Stepwise replacements in an antibody Fv against a CPCC domain-containing protein

The target is a cysteine-rich CPCC domain-containing protein from Bacillales.

Target sequence: MKREKCPCCGFPTIEERGIFDICELCYWEDDGQDDPNANEVWGGPNGNYSLTEARKNFKEHLIMYRDRRNIEK

Starting Fv, numbered sequentially along each chain: VH: QVQLVQSGAEVKKPGASVKVSCKASGYTFSNYDINWVRQAPGQGLEWIGVINPYIDKTWLDQKFKDRVTITVDKSTSTAYMELSSLRSEDTAVYYCARRDRSNTALYYWGQGTLVTVSS VL: EIVLTQSPATLSLSPGERATLSCRASESVERMFRIKLNWFQQKPGQPPKLLIHAASTLASGVPSRFSGSGSGTDFTLTISSLEPEDFAVYFCQQDIGVSKTFGGGTKVEIK

This is the structural model for those sequences.
Amino acid sequence: MKREKCPCCGFPTIEERGIFDICELCYWEDDGQDDPNANEVWGGPNGNYSLTEARKNFKEHLIMYRDRRNIEK
Amino acid sequence: QVQLVQSGAEVKKPGASVKVSCKASGYTFSNYDINWVRQAPGQGLEWIGVINPYIDKTWLDQKFKDRVTITVDKSTSTAYMELSSLRSEDTAVYYCARRDRSNTALYYWGQGTLVTVSS
Amino acid sequence: EIVLTQSPATLSLSPGERATLSCRASESVERMFRIKLNWFQQKPGQPPKLLIHAASTLASGVPSRFSGSGSGTDFTLTISSLEPEDFAVYFCQQDIGVSKTFGGGTKVEIK
Repeated sequence: MKREKCPCCGFPTIEERGIFDICELCYWEDDGQDDPNANEVWGGPNGNYSLTEARKNFKEHLIMYRDRRNIEK
Repeated sequence: QVQLVQSGAEVKKPGASVKVSCKASGYTFSNYDINWVRQAPGQGLEWIGVINPYIDKTWLDQKFKDRVTITVDKSTSTAYMELSSLRSEDTAVYYCARRDRSNTALYYWGQGTLVTVSS
Repeated sequence: EIVLTQSPATLSLSPGERATLSCRASESVERMFRIKLNWFQQKPGQPPKLLIHAASTLASGVPSRFSGSGSGTDFTLTISSLEPEDFAVYFCQQDIGVSKTFGGGTKVEIK
């Protein structure tokens, strides 16, 4: 089956959008958020990160978080 | 304050259908899934399925996929679960539930809707 | 499909005693350092009440006598000293991905 693109990193790392599947590259846990609501903080497993911030963090250092130490929380 | 208020109890005959409603308030409806869970008398909890109102997609447990339809009406912030071809073993309390603000666990629950299927 | 097996089915205890409830998963409920194992309490005529998420994190408003532990496939809910209101049925639940399967429950009843 064709995997779907993670909305944070753009790679085909999730099985379906909106099921809290965890992207193995950027650690985004997908709640279905996308444009135009990417600037909102939806909470849940993604904490206080908006999708917009998560995308920026991925471009800068290859994970959704501000710091790699946040991976294990 | 988040509330999930469900429709009232129903008595149905075998072969009929039932549609249970779950009216949500106190939050942005489209940003949270609505899960459906049932519990037969004296039995455990059984997950039925979930709808994501933002992307308008549903997922059902394999046991129910031929008989259950889950929908939403965003204009009234209401989710619906319809179960068709009712049998006596479908007698149960049906719950809707939503995740916590900070995690995926089901923190908010409706009061439950008793559906009784009797001949 | 992940199957959760709870034991014992019934635990008969007195107020003040320690309760230890077991939940065993047929495969790991941990993904990318996140444990997707929750505990619920249910009293007759009421909806389930979330007690613990992520195996060990207490939900808002839950008394500190409740605690959870475990990893991988083996999990435990502990009530350090039973209060009268703690006599209820307890369910574990996994929430890997979209499905949310429950264990069969452990009834904690007054001896």

All structures are computed models, and all binding outcomes are predictions drawn from them rather than measurements.

In step 1, introducing heavy-chain K57W + N103P + light-chain F33Y lowers the predicted affinity. In the parent sequence, heavy-chain Lys57 forms a salt bridge with target Glu16, heavy-chain Asn103 grazes target Gly44 and Pro45, and light-chain Phe33 rests on target Ile71 and Glu72. Tryptophan cannot keep that charge pair, but the variant yields no reliable model, so the cause is unresolved. The parent sequence stays.

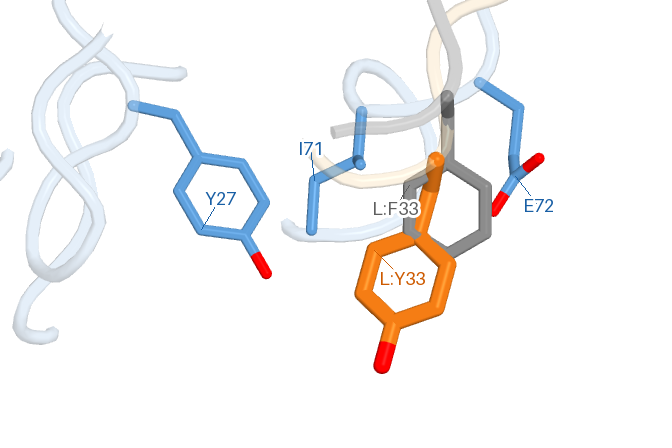
Light-chain F33Y near target Tyr27, Ile71 and Glu72, with the old side chain gray, the new one orange and target residues blue. In every panel, a dashed line is a polar contact in that particular model; the text follows the consensus of the predictions, so the two can differ.

In step 2, heavy-chain S102A does not alter the modelled association relative to the parent sequence. Both residues in this CDR-H3 position only brush target Gly44 and Pro45, so the serine hydroxyl appears to contribute little. Serine is retained.

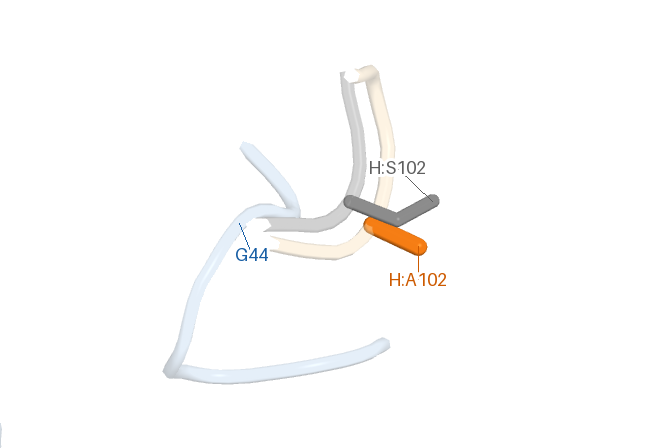
Heavy-chain S102A beside target Gly44.

In step 3, the heavy-chain Y32N + D33W + W59L variant has an estimated affinity close to that of the parent sequence. Position 32 remains marginal. Trp33 packs against target Phe20 and Asp31 and hydrogen-bonds to the Asp31 backbone, while Leu59 packs on target Ile19 and Phe20 but lacks the bond from Trp59 to target Glu16. The pose shifts, and heavy-chain Asn52 and Tyr54 lose hydrogen bonds. Gains and losses may cancel, and the set is not kept.

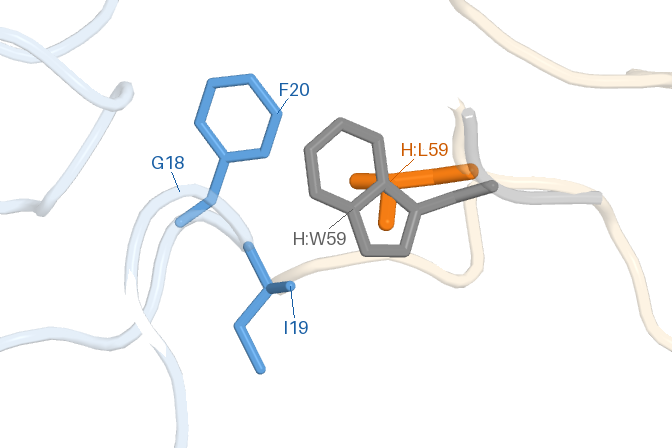
Heavy-chain W59L with target Gly18, Ile19 and Phe20, the old binder overlaid on the new pose.

In step 4, heavy-chain S102D leaves the computed affinity essentially level. Aspartate only skims target Gly44, and a new backbone hydrogen bond between light-chain Val98 and target Ile19 brings no evident benefit. Position 102 seems too peripheral for its charge to matter, and serine again stays.

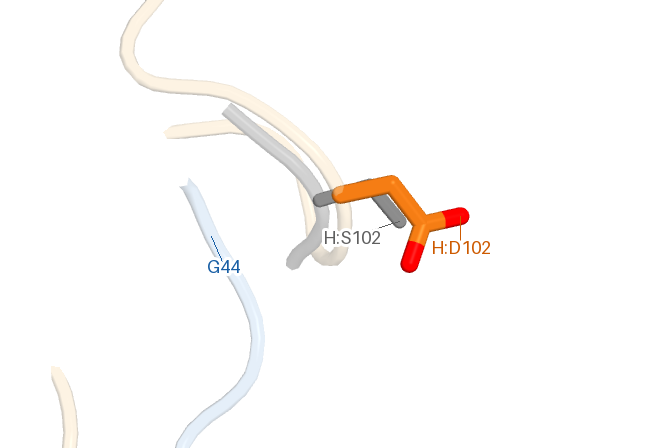
Heavy-chain S102D beside target Gly44.

In step 5, introducing heavy-chain N31R raises the predicted affinity. Asn31, in CDR-H1, packs against target Trp42. Arginine preserves that contact and adds a salt bridge to target Glu40, so its length and positive charge plausibly suit this acidic loop. The variant becomes the parent sequence.

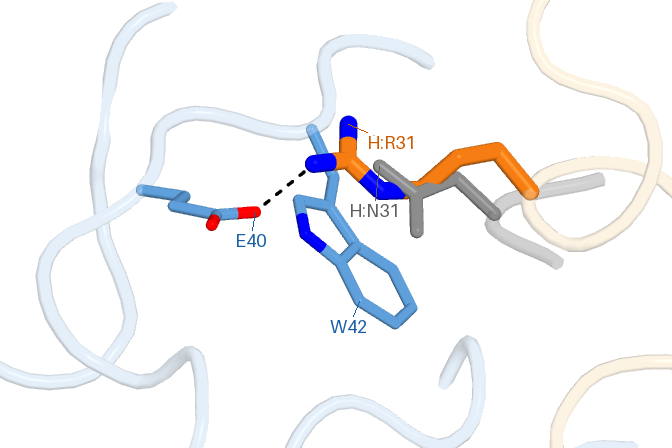
Heavy-chain N31R with target Glu40 and Trp42.

In step 6, heavy-chain N52Q + I55D + light-chain M32F greatly weakens the modelled association. Beforehand, heavy-chain Asn52 hydrogen-bonds to the backbone of target Gly18, heavy-chain Ile55 lies loosely by target Arg17, Gly18 and Gly32, and light-chain Met32 packs on target Ile22, Glu24 and Tyr27. An added carboxylate might be unwelcome on this acidic target, but without a trustworthy pose no single replacement can be blamed. All are discarded.

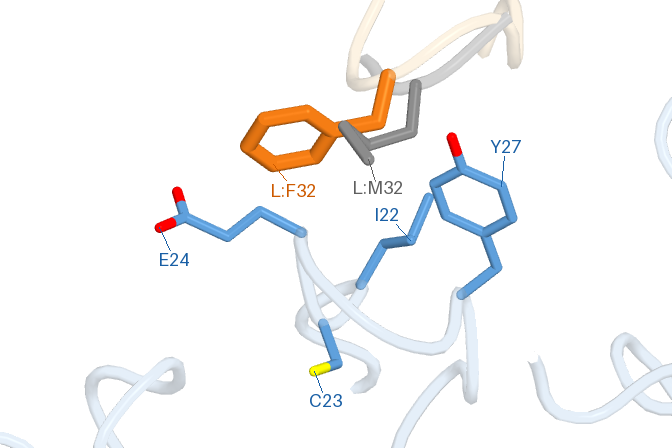
Light-chain M32F with target Ile22, Cys23, Glu24 and Tyr27.

In step 7, the affinity of the heavy-chain R31Q variant is estimated to be similar to that of the parent sequence. Glutamine still packs on target Trp42 and exchanges the salt bridge to target Glu40 for a hydrogen bond, while heavy-chain Tyr54 gains contacts with target Gln33 and Asp34. Reaching Glu40 may therefore matter more than charge in this pose. Arginine is retained.

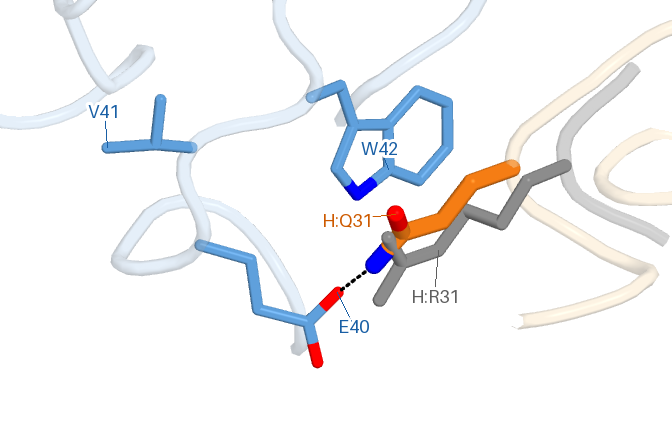
Heavy-chain R31Q with target Glu40, Val41 and Trp42.

In step 8, heavy-chain R31T + D33Y + light-chain R31K moves the computed affinity upward. Heavy-chain Asp33 scarcely meets the target, whereas Tyr33 packs against target Phe20, Asp31, Trp42, Gly44 and Pro45 and hydrogen-bonds to Asp31. Heavy-chain Thr31 gives up the salt bridge, and light-chain Lys31 settles closer against target Ile22. The pose shifts, costing heavy-chain Asn52 its hydrogen bond, moving the bond of heavy-chain Tyr54 from target Asn37 to Glu40, and bringing heavy-chain Ile55 onto target Trp42. Filling space with an aromatic ring is a plausible explanation, although Tyr33 is not tested alone. All three replacements are carried forward.

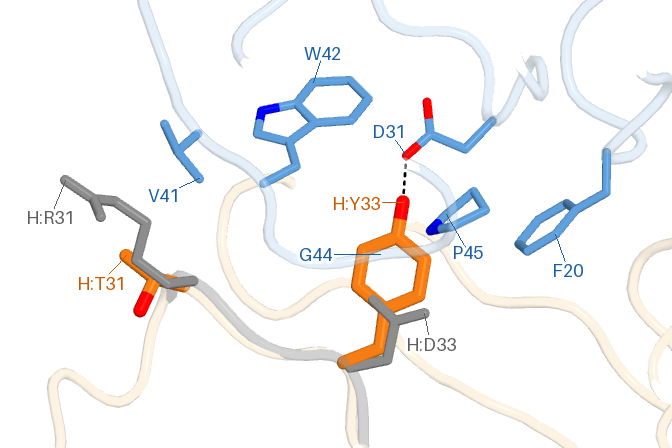
Heavy-chain D33Y and R31T with target Phe20, Asp31, Val41, Trp42, Gly44 and Pro45, the old binder overlaid on the new pose.

In step 9, introducing light-chain R34N reduces the predicted affinity. Arg34, in CDR-L1, packs on target Ile22, Ile71 and Glu72, forms a salt bridge with target Glu29, and hydrogen-bonds to target Tyr65 and the Tyr27 backbone. Asparagine makes only glancing contacts, and light-chain Met32 also loses its packing on target Ile22. The shorter side chain probably cannot span this site, and it is rejected.

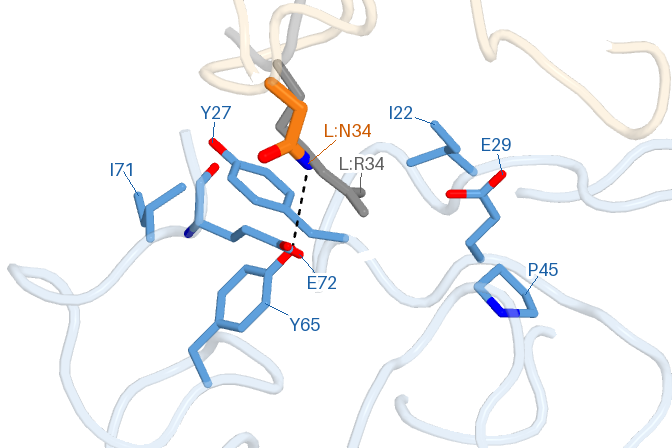
Light-chain R34N with target Ile22, Tyr27, Glu29, Pro45, Tyr65, Ile71 and Glu72.

In step 10, heavy-chain W59Y weakens the modelled association relative to the parent sequence. Trp59, in CDR-H2, now hydrogen-bonds to the backbone of target Gly18 and packs on target Phe20 and Asp31. Tyrosine instead engages target Ile19 and the Arg17 backbone. The pose shifts, and heavy-chain Tyr33 gains backbone bonds but loses its packing on target Asp31 and Trp42. The indole may help hold this particular arrangement, although leucine was tolerated amid other changes in step 3. Tryptophan stays.

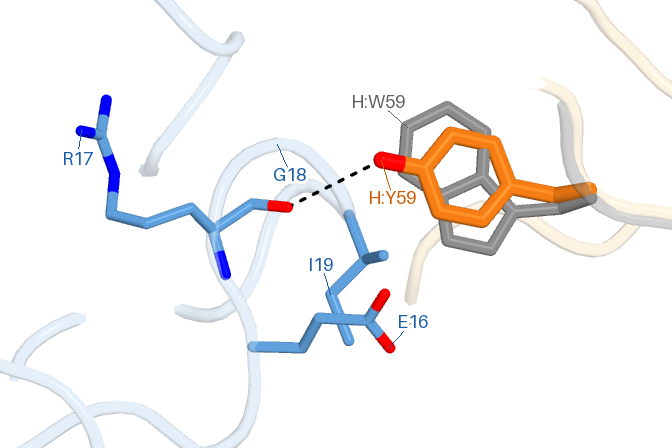
Heavy-chain W59Y with target Glu16, Arg17, Gly18 and Ile19, the old binder overlaid on the new pose.

In step 11, the light-chain F33P variant has a higher estimated affinity than the parent sequence. Phe33 by now has only fleeting contact with target Tyr27, whereas proline packs against both Tyr27 and Ile71. Light-chain Val98 gains packing on target Ile19, though light-chain Met32 loses it on target Ile22 and Glu24. The compact ring may fit this hydrophobic patch better and stiffen CDR-L1. Proline is adopted.

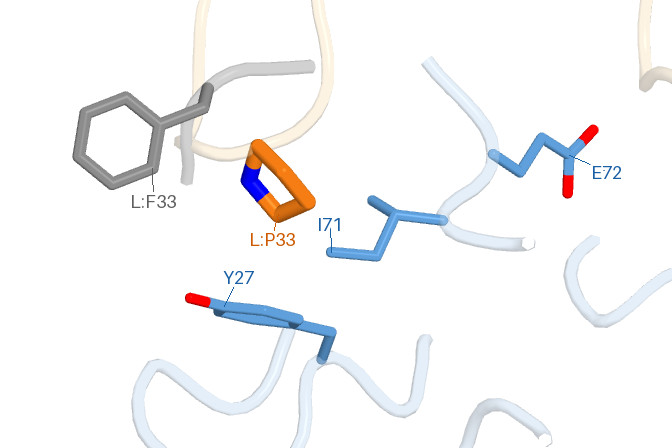
Light-chain F33P with target Tyr27, Ile71 and Glu72.

In step 12, heavy-chain T104R + light-chain A54G + G97N leaves the computed affinity about the same. Heavy-chain Arg104 keeps the packing on target Pro45 and adds a salt bridge to target Glu29. Light-chain Gly54 loses the packing of alanine on target Lys73, and light-chain position 97 remains marginal. Heavy-chain Arg99 gains a salt bridge to target Glu72 but releases target Gly43. These exchanges appear to balance, and the set is dropped.

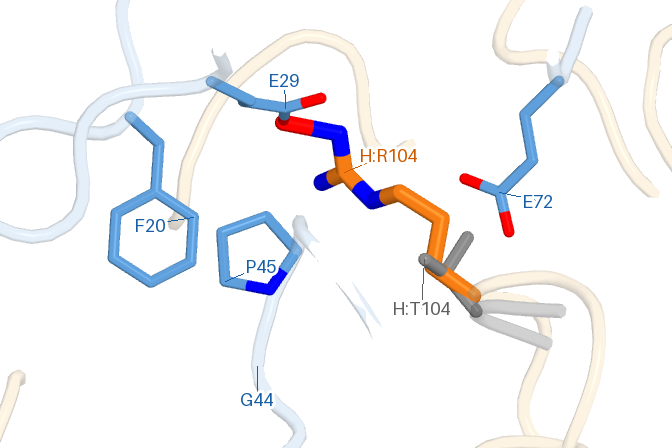
Heavy-chain T104R with target Phe20, Glu29, Gly44, Pro45 and Glu72.

In step 13, introducing heavy-chain R99L + light-chain K31M + A54V sharply lowers the predicted affinity. Heavy-chain Arg99, in CDR-H3, hydrogen-bonds to target Asn48 and the backbones of Gly43, Gly44 and Gly47, whereas leucine merely packs on Gly44. Light-chain Met31 lacks the salt bridge to target Asp21 and the bond to the Ile22 backbone that lysine makes. Light-chain Val54 contacts target Glu72 rather than Lys73. Removing two charged donors probably explains the decline, though their shares cannot be separated. The parent sequence stays.

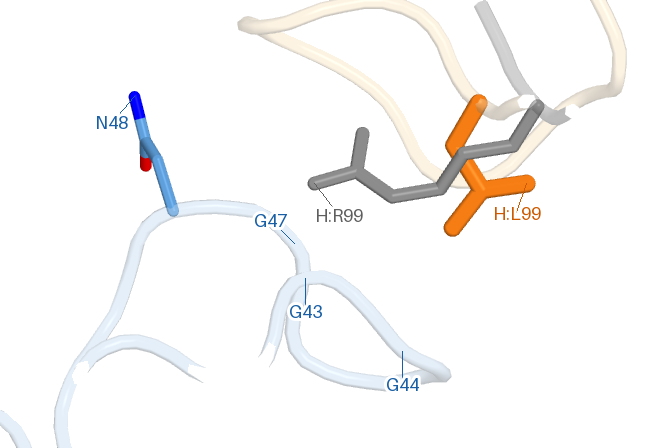
Heavy-chain R99L with target Gly43, Gly44, Gly47 and Asn48.

In step 14, heavy-chain T31R does not appreciably change the modelled association. Threonine lies lightly against target Val41, Trp42 and Gly43. Arginine forms a backbone-to-backbone hydrogen bond with Gly43 but does not recover the Glu40 salt bridge of step 5, suggesting that its earlier benefit depended on the pose. Threonine is retained.

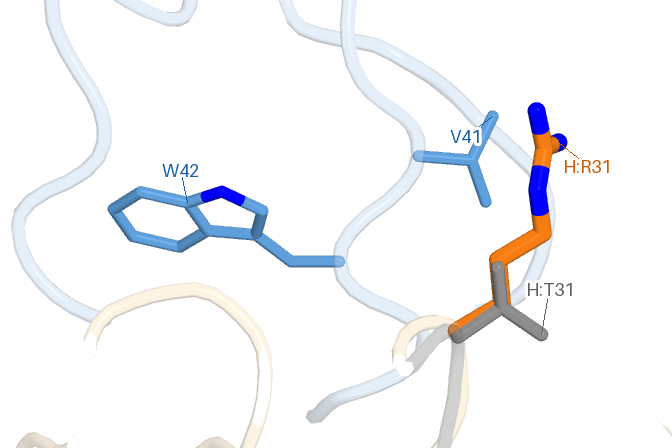
Heavy-chain T31R with target Val41 and Trp42.

In step 15, the affinity of the light-chain M32F variant is estimated to exceed that of the parent sequence. Met32 has only slight contact with target Tyr27, while phenylalanine packs against it, presumably through a favorable meeting of aromatic rings. The decline in step 6 may thus reflect the accompanying replacements or the different parent sequence. Phenylalanine is carried forward.

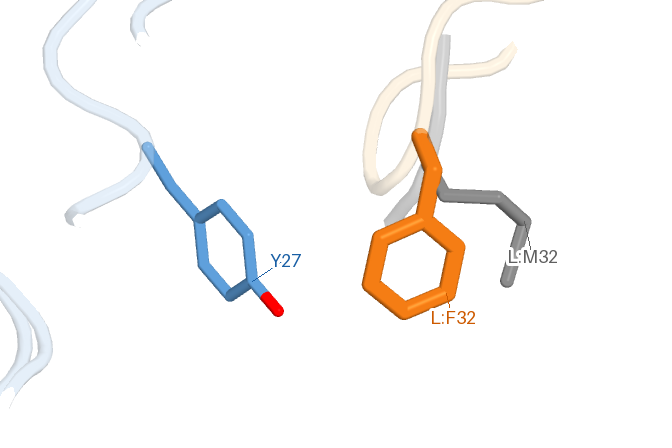
Light-chain M32F beside target Tyr27.

In step 16, heavy-chain Y32M + I55V + light-chain I35W moves the computed affinity steeply downward. Heavy-chain position 32 and light-chain position 35 remain at the fringe, and heavy-chain Val55 packs on target Trp42 as isoleucine does, so direct contacts do not explain the result. Light-chain Lys31 and Arg34 lose hydrogen bonds to the backbones of target Ile22 and Glu72, respectively, hinting that bulky Trp35 disturbs CDR-L1. The set is discarded.

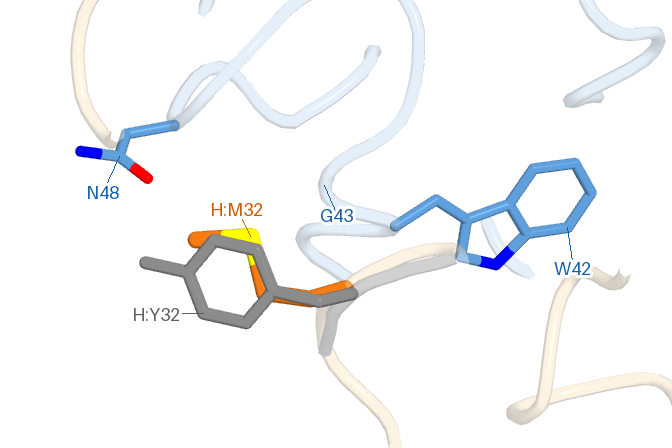
Heavy-chain Y32M with target Trp42, Gly43 and Asn48.

In step 17, introducing heavy-chain T31R + Y32N + light-chain R34Y raises the predicted affinity. Light-chain Tyr34 forfeits the salt bridge to target Glu29 but keeps the hydrogen bonds to target Tyr65 and the Tyr27 backbone, and packs against target Ile22, Tyr27, Tyr65, Ile71 and Glu72. Together with step 9, this suggests that size and hydrogen bonding matter more there than charge. Heavy-chain Arg31, Asn32 and Tyr33 gain backbone-to-backbone bonds with target Trp42 or Gly43, while light-chain Lys31 loses its salt bridge. T31R alone was neutral, and the other two replacements are not isolated. All three are kept.

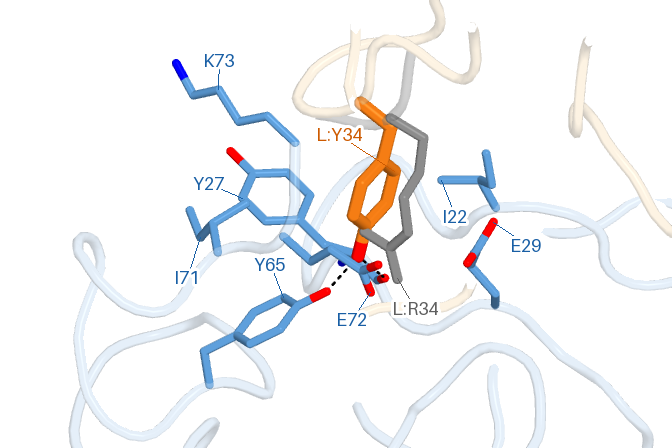
Light-chain R34Y with target Ile22, Tyr27, Glu29, Tyr65, Ile71, Glu72 and Lys73.

This variant is the best overall, with a confidently modelled interface and a predicted affinity far above that of the starting Fv. Its net replacements are heavy-chain N31R + Y32N + D33Y and light-chain R31K + M32F + F33P + R34Y.

Final Fv: VH: QVQLVQSGAEVKKPGASVKVSCKASGYTFSRNYINWVRQAPGQGLEWIGVINPYIDKTWLDQKFKDRVTITVDKSTSTAYMELSSLRSEDTAVYYCARRDRSNTALYYWGQGTLVTVSS VL: EIVLTQSPATLSLSPGERATLSCRASESVEKFPYIKLNWFQQKPGQPPKLLIHAASTLASGVPSRFSGSGSGTDFTLTISSLEPEDFAVYFCQQDIGVSKTFGGGTKVEIK

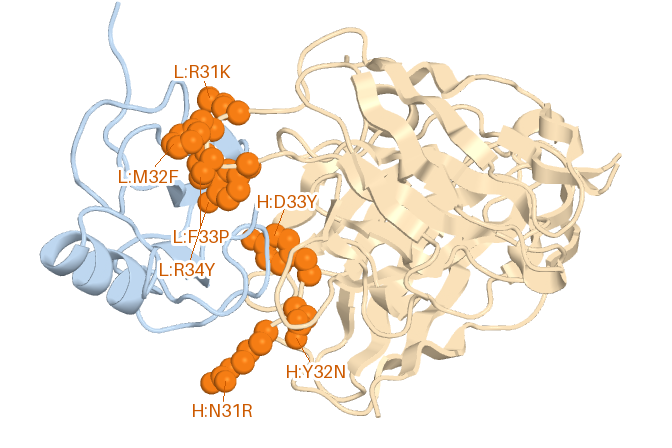
The final complex, with the target pale blue, the binder pale orange and side chains differing from the start as orange spheres.

The predictions favor a binder that covers two target surfaces. Around target Trp42, Gly43 and Pro45, they favor backbone pairing with CDR-H1, a hydrogen-bonding aromatic at heavy-chain position 33, and tryptophan at heavy-chain position 59 against target Phe20 and Asp31. Heavy-chain Tyr54 and Ile55 add packing on Trp42, and heavy-chain Arg99 supplies the donors that the exposed backbone of this glycine-rich loop appears to need. Around target Ile22, Tyr27, Tyr65 and Ile71, they favor light-chain Phe32, compact Pro33 and a large hydrogen-bonding side chain at position 34, with light-chain Lys36 pairing with target Glu29.

The predictions disfavor asparagine at light-chain position 34 and tyrosine at heavy-chain position 59. Less certainly, because the evidence comes from combined replacements, they argue against making heavy-chain Arg99 and light-chain Lys31 nonpolar or enlarging light-chain position 35. Heavy-chain position 102 appears indifferent to the replacements tried, and added salt bridges do not reliably improve predicted binding.